Designing an antibody Fv against an anti-sigma factor antagonist

The target is an anti-sigma factor antagonist from Carbonactinospora thermoautotrophica, or possibly one domain of it. Its site is largely helical, with small and nonpolar side chains bordered by arginines.

Target sequence: MATVRSRGRGLAVVSVHGELDLSTAPQLRLLLCETIALARRDGPPTVVVDLADVPFADISGLDAVAGVVPAVRACGGRLRVARATPQIRRLLDLVPMPALLPLYDEVEQALEVV

Starting design: VH: QVQLVQSGAEVKKPGSSVKVSCKASGYINPFGVIHWVRQAPGQGLEWMGWILIELGITQYNEKFKGRVTITADKSTSTAYMELSSLRSEDTAVYYCARVDWLYVYWGQGTTVTVSS VL: DIQMTQSPSSLSASVGDRVTITCKASQNIEGYLAWYQQKPGKAPKSLISSKNRLESGVPSRFSGSGSGTDFTLTISSLQPEDFATYFCQQYNRGTLTFGQGTKVEIK

This is the structural model for those sequences.
Amino acid sequence: MATVRSRGRGLAVVSVHGELDLSTAPQLRLLLCETIALARRDGPPTVVVDLADVPFADISGLDAVAGVVPAVRACGGRLRVARATPQIRRLLDLVPMPALLPLYDEVEQALEVV
Amino acid sequence: QVQLVQSGAEVKKPGSSVKVSCKASGYINPFGVIHWVRQAPGQGLEWMGWILIELGITQYNEKFKGRVTITADKSTSTAYMELSSLRSEDTAVYYCARVDWLYVYWGQGTTVTVSS
Amino acid sequence: DIQMTQSPSSLSASVGDRVTITCKASQNIEGYLAWYQQKPGKAPKSLISSKNRLESGVPSRFSGSGSGTDFTLTISSLQPEDFATYFCQQYNRGTLTFGQGTKVEIK
């Protein structure tokens, strides 16, 4: 499950709750895609995925977040990740492109970077 | 592996339309972006437009905006490019390309010949 | 919007030579840069994505490097099958844009 909060000017925060895995990934991908579409109405979208309430993820779940990067970039925007738990940070070290999925300690930091 | 399979070659008369299909097979990211690119004989690659399949959002190269329509069918993982009011200058090989995370996958190309 | 300038437009080389092709983007493309090989009458073939990620089945003599706006394709020891046209392509934001190509010819 996830909730979306628009901050105007193309900014949006997607707060994910529960496990992030193969079974939950399709709904998250769709929600992120819809978030990009709505946010781009107000400017180049910046979508922050907040993972503070995701205690466990597998590679399939992280792939869902990374899988929207082409869409965000096609829309002229950026995808950022905030508040990843220690377990998720260890998994992100295994992802081939951690530089393309930037991590932030706080949601507000991720929203403020230009 | 993701494969992109395009429809077959077409011969068209000036003033008509062509619709080229591009079907993705294998394991795919349904939120990927499909681009359409063409290459006229002896020329470089020319971008035509893209579609975000899941939402039907498109952007077109201004050169083609009045003549090109890009659509998709999510249930079959197929994108379509239709080019109308064909001219001899539209004779080219038309490619679809899928940008998916870190990867770019290309279709095999569809030759469209416009002649009277 | 993002222009890709490739150099040289052509070069002549011998089997075994080290070949370097450069590509410059008009703005920072954050490593979203691919290289393609194309032979006459054939579709482009992916060589490298993400500036330096070698595609499956591509020989290790091919390598990519660069950052920001300046990128390089290197063929460490040119083989007879490497005579072709090479394109760079960006996929960072907005549209795909391509370099004009570099034809590698036998000397």

Numbering is sequential along each chain, and antibody residues are marked VH or VL. All structures and binding outcomes here come from computation, not measurement. The starting design is the first running best.

1. Q: What does VL E30R do? A: Predicted affinity is much lower. VL Glu30 in CDR-L1 forms salt bridges with target Arg73 and Arg78. Arginine puts a positive charge beside that pair, so repulsion probably replaces attraction, though the candidate has no reliable pose to confirm this.

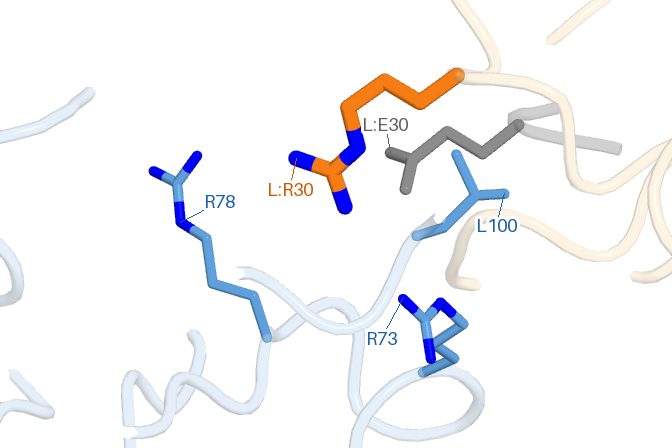
VL E30R near target Arg73 and Arg78, with the old side chain gray, the new one orange and target residues blue. Throughout, dashed lines are the polar contacts of just the one model drawn; some don't hold up in repeat predictions, and the text doesn't count them.

2. Q: How does VL Y32L + G94I fare? A: It is expected to be a weaker binder. In the running best, VL Tyr32 hydrogen-bonds to target Arg73 and lies against Leu100, while VL Gly94 in CDR-L3 makes a backbone hydrogen bond with Arg73. Leucine lacks the hydroxyl, and isoleucine may crowd the backbone contact. With the new pose uncertain, either could be responsible.

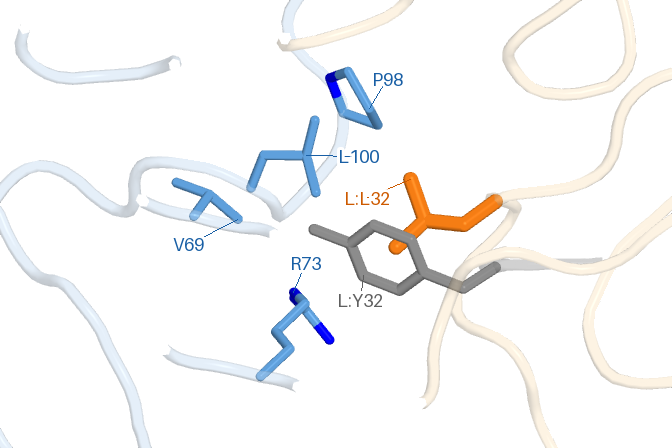
VL Y32L with target Arg73 and Leu100.

3. Q: What about VH N29E + VH D100F + VL Y32N? A: Predicted affinity drops sharply, and no dependable pose emerges. VH Asn29 in CDR-H1 hydrogen-bonds to the backbone of target Gly67, where glutamate could not act as a donor. VH Asp100 only grazes target Pro70, and phenylalanine adds bulk there. Asparagine at VL 32 gives up the ring against target Arg73. Their effects cannot be separated.

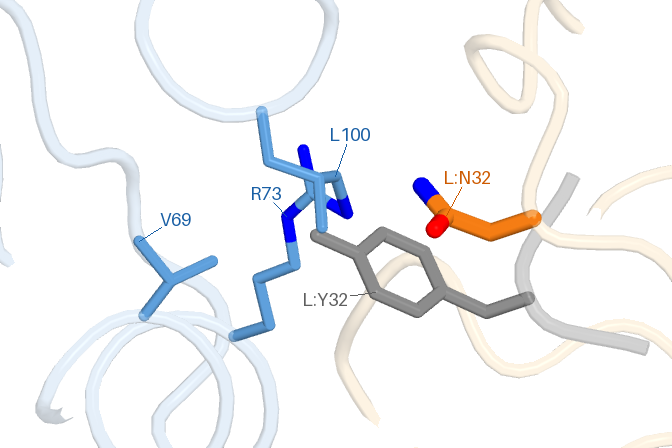
VL Y32N with target Arg73 and Leu100.

4. Q: What follows from VH F31Q + VL E30Y + VL G94Q? A: A much weaker binder is expected. VH Phe31 rests on target Arg29, Leu30 and Cys33, a patch that polar glutamine probably suits less well. The candidate also removes the charge of VL Glu30 and enlarges VL Gly94. Its placement is too uncertain to assign blame.

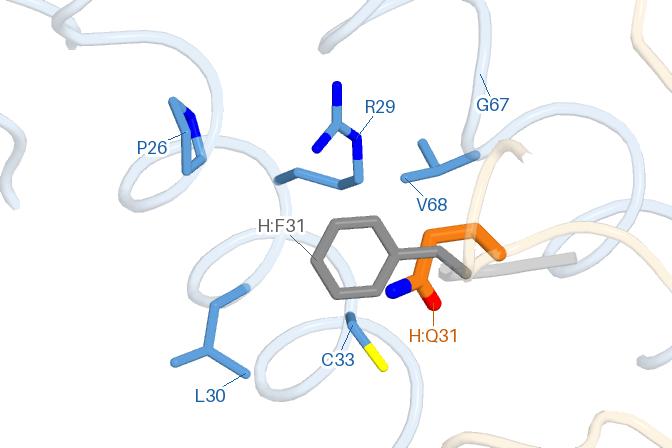
VH F31Q with target Arg29, Leu30 and Cys33.

5. Q: What happens with VH F31I + VH W101F + VL S50D? A: Predicted affinity is higher, and this becomes the running best. VH Ile31 keeps target Arg29 and Cys33 but leaves Leu30. In CDR-H3, VH Phe101 gives up tryptophan's hydrogen bond to the target Ala66 backbone and sits against Asp63, Ala66 and Leu100. VL Asp50 brings a negative charge just within reach of target Arg73, where serine had no lasting contact.

VH Trp50 gains a hydrogen bond to the target Ala74 backbone, while VH Asn29 loses its bond to Gly67, and VL Glu30 and Asn92 lose theirs to Arg73. A better nonpolar fit may outweigh these losses, but no mutation is tested alone.

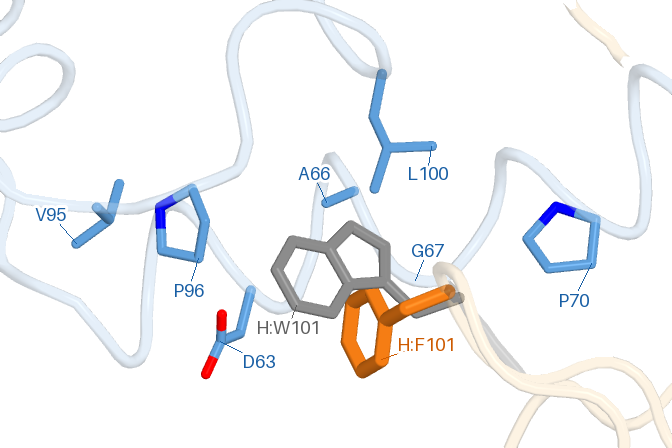
VH W101F with target Asp63, Ala66 and Leu100.

6. Q: What does VH V99I change? A: Predicted affinity is about the same, so the running best stays. In CDR-H3, VH Val99 lies against target Pro70, which the larger isoleucine only brushes. VH Phe101 picks up target Val69 while VH Leu102 loses Leu100, changes that may cancel.

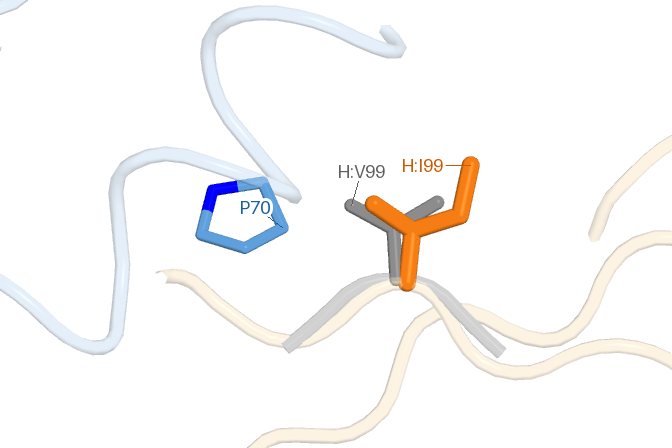
VH V99I with target Pro70.

7. Q: How does VH F101W + VL R93I + VL G94L turn out? A: The candidate is expected to bind far more weakly and cannot be placed reliably. VL Arg93 sits near the like charge of target Arg78, so removing it might seem helpful, but leucine at VL 94 may disturb the backbone bond to Arg73. Tryptophan at VH 101 fitted the starting design, which casts more suspicion on the VL pair without proving it.

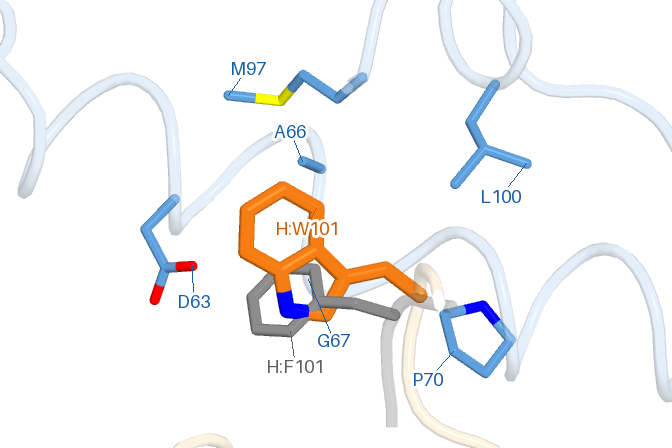
VH F101W with target Asp63, Ala66 and Leu100.

8. Q: And VH D100S + VH L102G + VL R93L? A: Predicted affinity is far lower, with no trustworthy pose. Glycine removes the VH Leu102 side chain that meets target Leu100, and may loosen CDR-H3. Serine alters a marginal contact with target Pro70. Any relief from losing the VL Arg93 charge near target Arg78 is not enough.

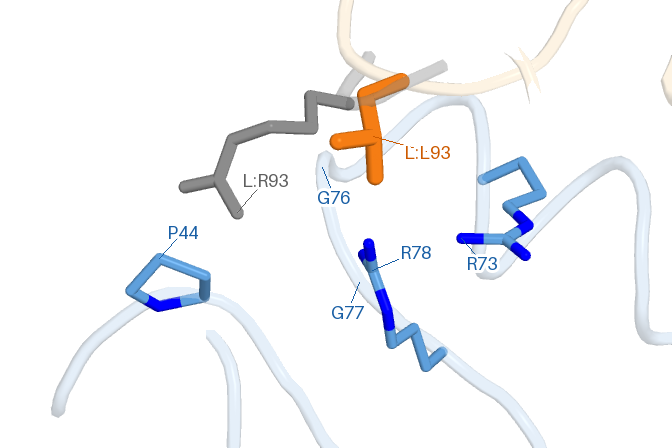
VL R93L with target Arg73, Gly76 and Arg78.

9. Q: What comes of VH V33A + VH I34M + VL R93I? A: It is expected to be a much weaker binder, and its pose is unresolved. VH Val33 covers target Pro70, Ala71 and Ala74, where alanine may leave a gap. VH Ile34 has no regular target contact. Replacing VL Arg93 again accompanies a loss, though never in isolation.

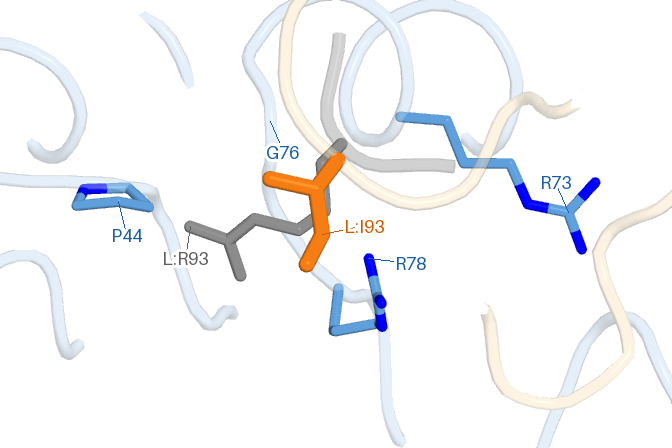
VL R93I laid onto the earlier design's pose, with target Arg73, Gly76 and Arg78.

10. Q: What does VH V99T do? A: Predicted affinity is much higher, making this the running best. Threonine keeps valine's contact with target Pro70, and VH Asn29 regains its hydrogen bond to the target Gly67 backbone. Since isoleucine made no clear difference, a hydroxyl on a valine-sized side chain may help settle the loops. The Pro70 contact alone does not explain the gain.

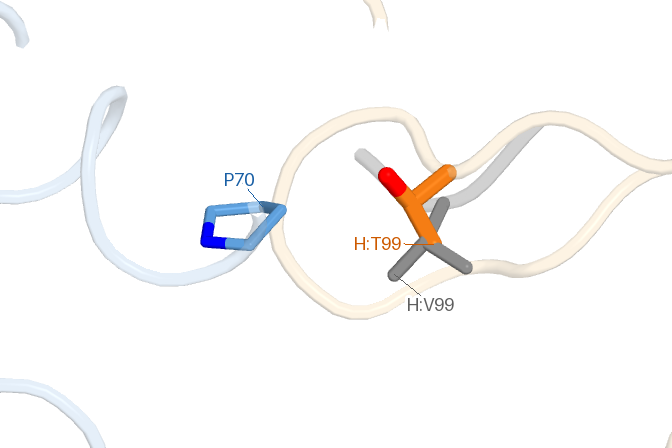
VH V99T with target Pro70.

11. Q: What about VH I31F + VH L55F + VL D50S? A: Predicted affinity falls steeply, leaving no credible pose. VL Asp50 now forms a salt bridge with target Arg73, which serine cannot make. VH Ile31 and VH Leu55 both touch target Cys33, where two rings may crowd each other. Two mutations restore starting residues, but the cause remains unassigned.

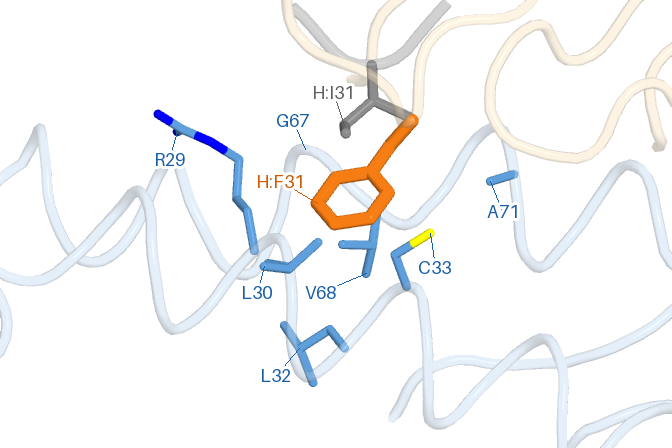
VH I31F with target Arg29, Leu30 and Cys33.

12. Q: How does VH I28T + L52I fare? A: A stronger binder is expected, and it becomes the running best. Neither residue at VH 28 has a lasting target contact. In CDR-H2, VH Ile52 touches target Ala71 as leucine did, while VH Ile57 gains Arg40 and VH Val33 loses Ala71. Subtle repacking is plausible, but these contacts single out neither mutation.

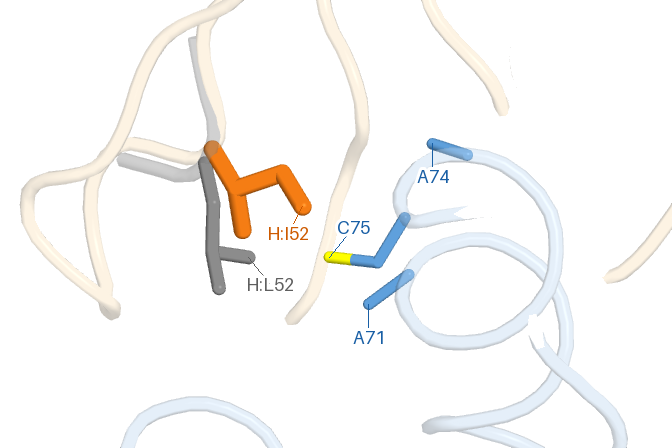
VH L52I with target Ala71, Ala74 and Cys75.

13. Q: What results from VH I34M + VH I53T + VL R53Y? A: Predicted affinity is essentially unchanged, and the mutations are not kept. Neither VH position engages the target before or after. In CDR-L2, VL Tyr53 just reaches target Pro96, where arginine had no steady partner, while VH Gln59 loses a hydrogen bond to target Arg40.

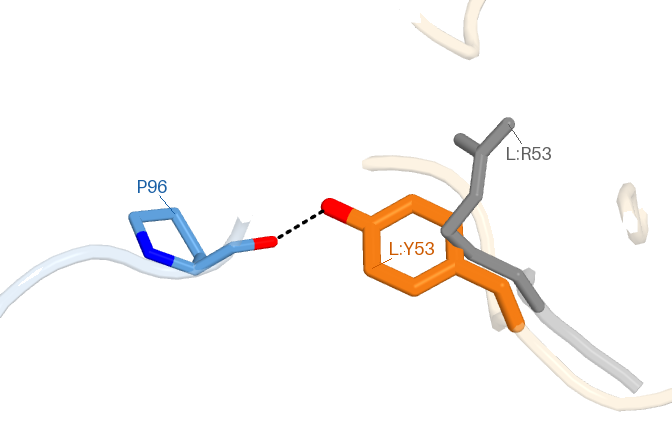
VL R53Y with target Pro96.

14. Q: What does VH I34M do alone? A: Predicted affinity holds about level, so the running best stays. Neither side chain makes a consistent target contact. This suggests that the loss in candidate 9 comes from VH V33A, VL R93I or both.

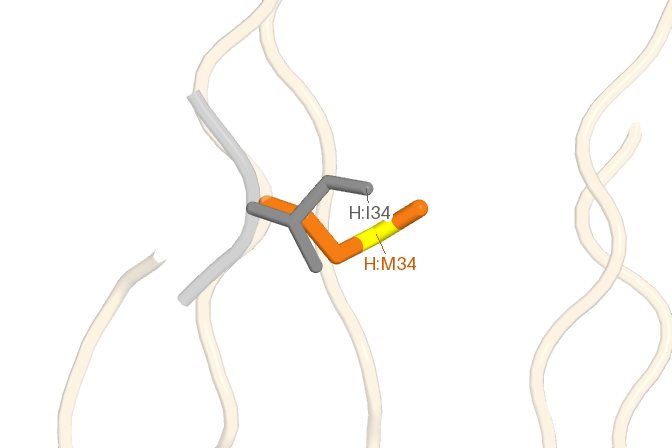
VH I34M, with no target residue close enough to draw.

15. Q: What happens with VH Y103F + VL R53Y + VL Y91S? A: The candidate is expected to be a stronger binder and becomes the running best. VL Tyr53 now lies against target Pro98 and Ala99, a nonpolar surface suited to a ring. VH Phe103 grazes target Met97, where tyrosine had no regular contact, and VL Ser91 gives up a faint touch on Arg73. VH Leu102 gains target Met97 and VH Phe101 gains Leu100, though VH Gln59 loses its bond to Arg40. As R53Y brought no net gain in candidate 13, its companions probably matter.

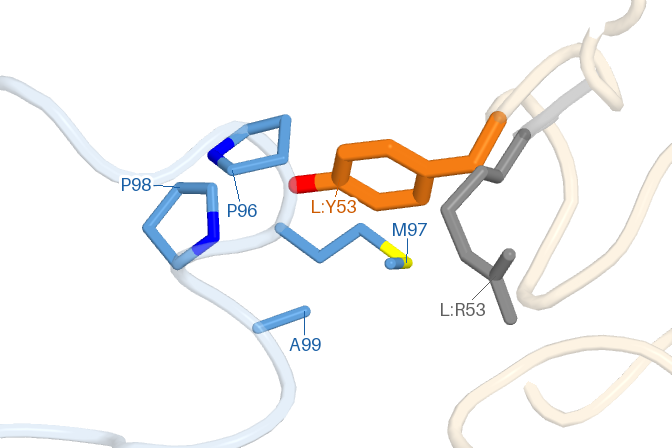
VL R53Y with target Pro96, Met97, Pro98 and Ala99.

Candidate 15 is the overall best, with a confidently modelled interface and much higher predicted affinity than the start. It carries VH I28T + F31I + L52I + V99T + W101F + Y103F and VL S50D + R53Y + Y91S.

Final design: VH: QVQLVQSGAEVKKPGSSVKVSCKASGYTNPIGVIHWVRQAPGQGLEWMGWIIIELGITQYNEKFKGRVTITADKSTSTAYMELSSLRSEDTAVYYCARTDFLFVYWGQGTTVTVSS VL: DIQMTQSPSSLSASVGDRVTITCKASQNIEGYLAWYQQKPGKAPKSLISDKNYLESGVPSRFSGSGSGTDFTLTISSLQPEDFATYFCQQSNRGTLTFGQGTKVEIK

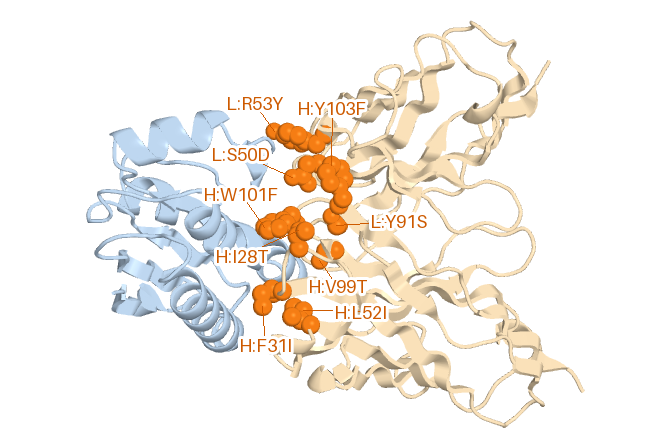
The whole final complex, with the target pale blue, the binder pale orange and side chains that differ from the start as orange spheres.

What does this target want from a binder? The predictions favor acidic residues facing its arginines: VL Glu30 for Arg78 and VL Asp50 for Arg73. VL Tyr32, Asn92, Arg93 and Gly94 add hydrogen bonds around that pair.

Along the target's helices, they favor aliphatic side chains at VH 31, 33, 52 and 55, covering Cys33, Pro70, Ala71 and Ala74, with VH Trp50 also on Ala74. VH Asn29 bonds to the Gly67 backbone, and VH Thr99, beside Pro70, gives the clearest single gain. The target's Met97 to Leu100 stretch suits nonpolar and aromatic partners: VH Phe101, VH Leu102 and VL Tyr53.

The predictions most clearly disfavor arginine at VL 30. They also caution against enlarging VL Gly94, replacing VL Tyr32 or Arg93, and shrinking VH Val33 or Leu102, although those changes appear only in combinations.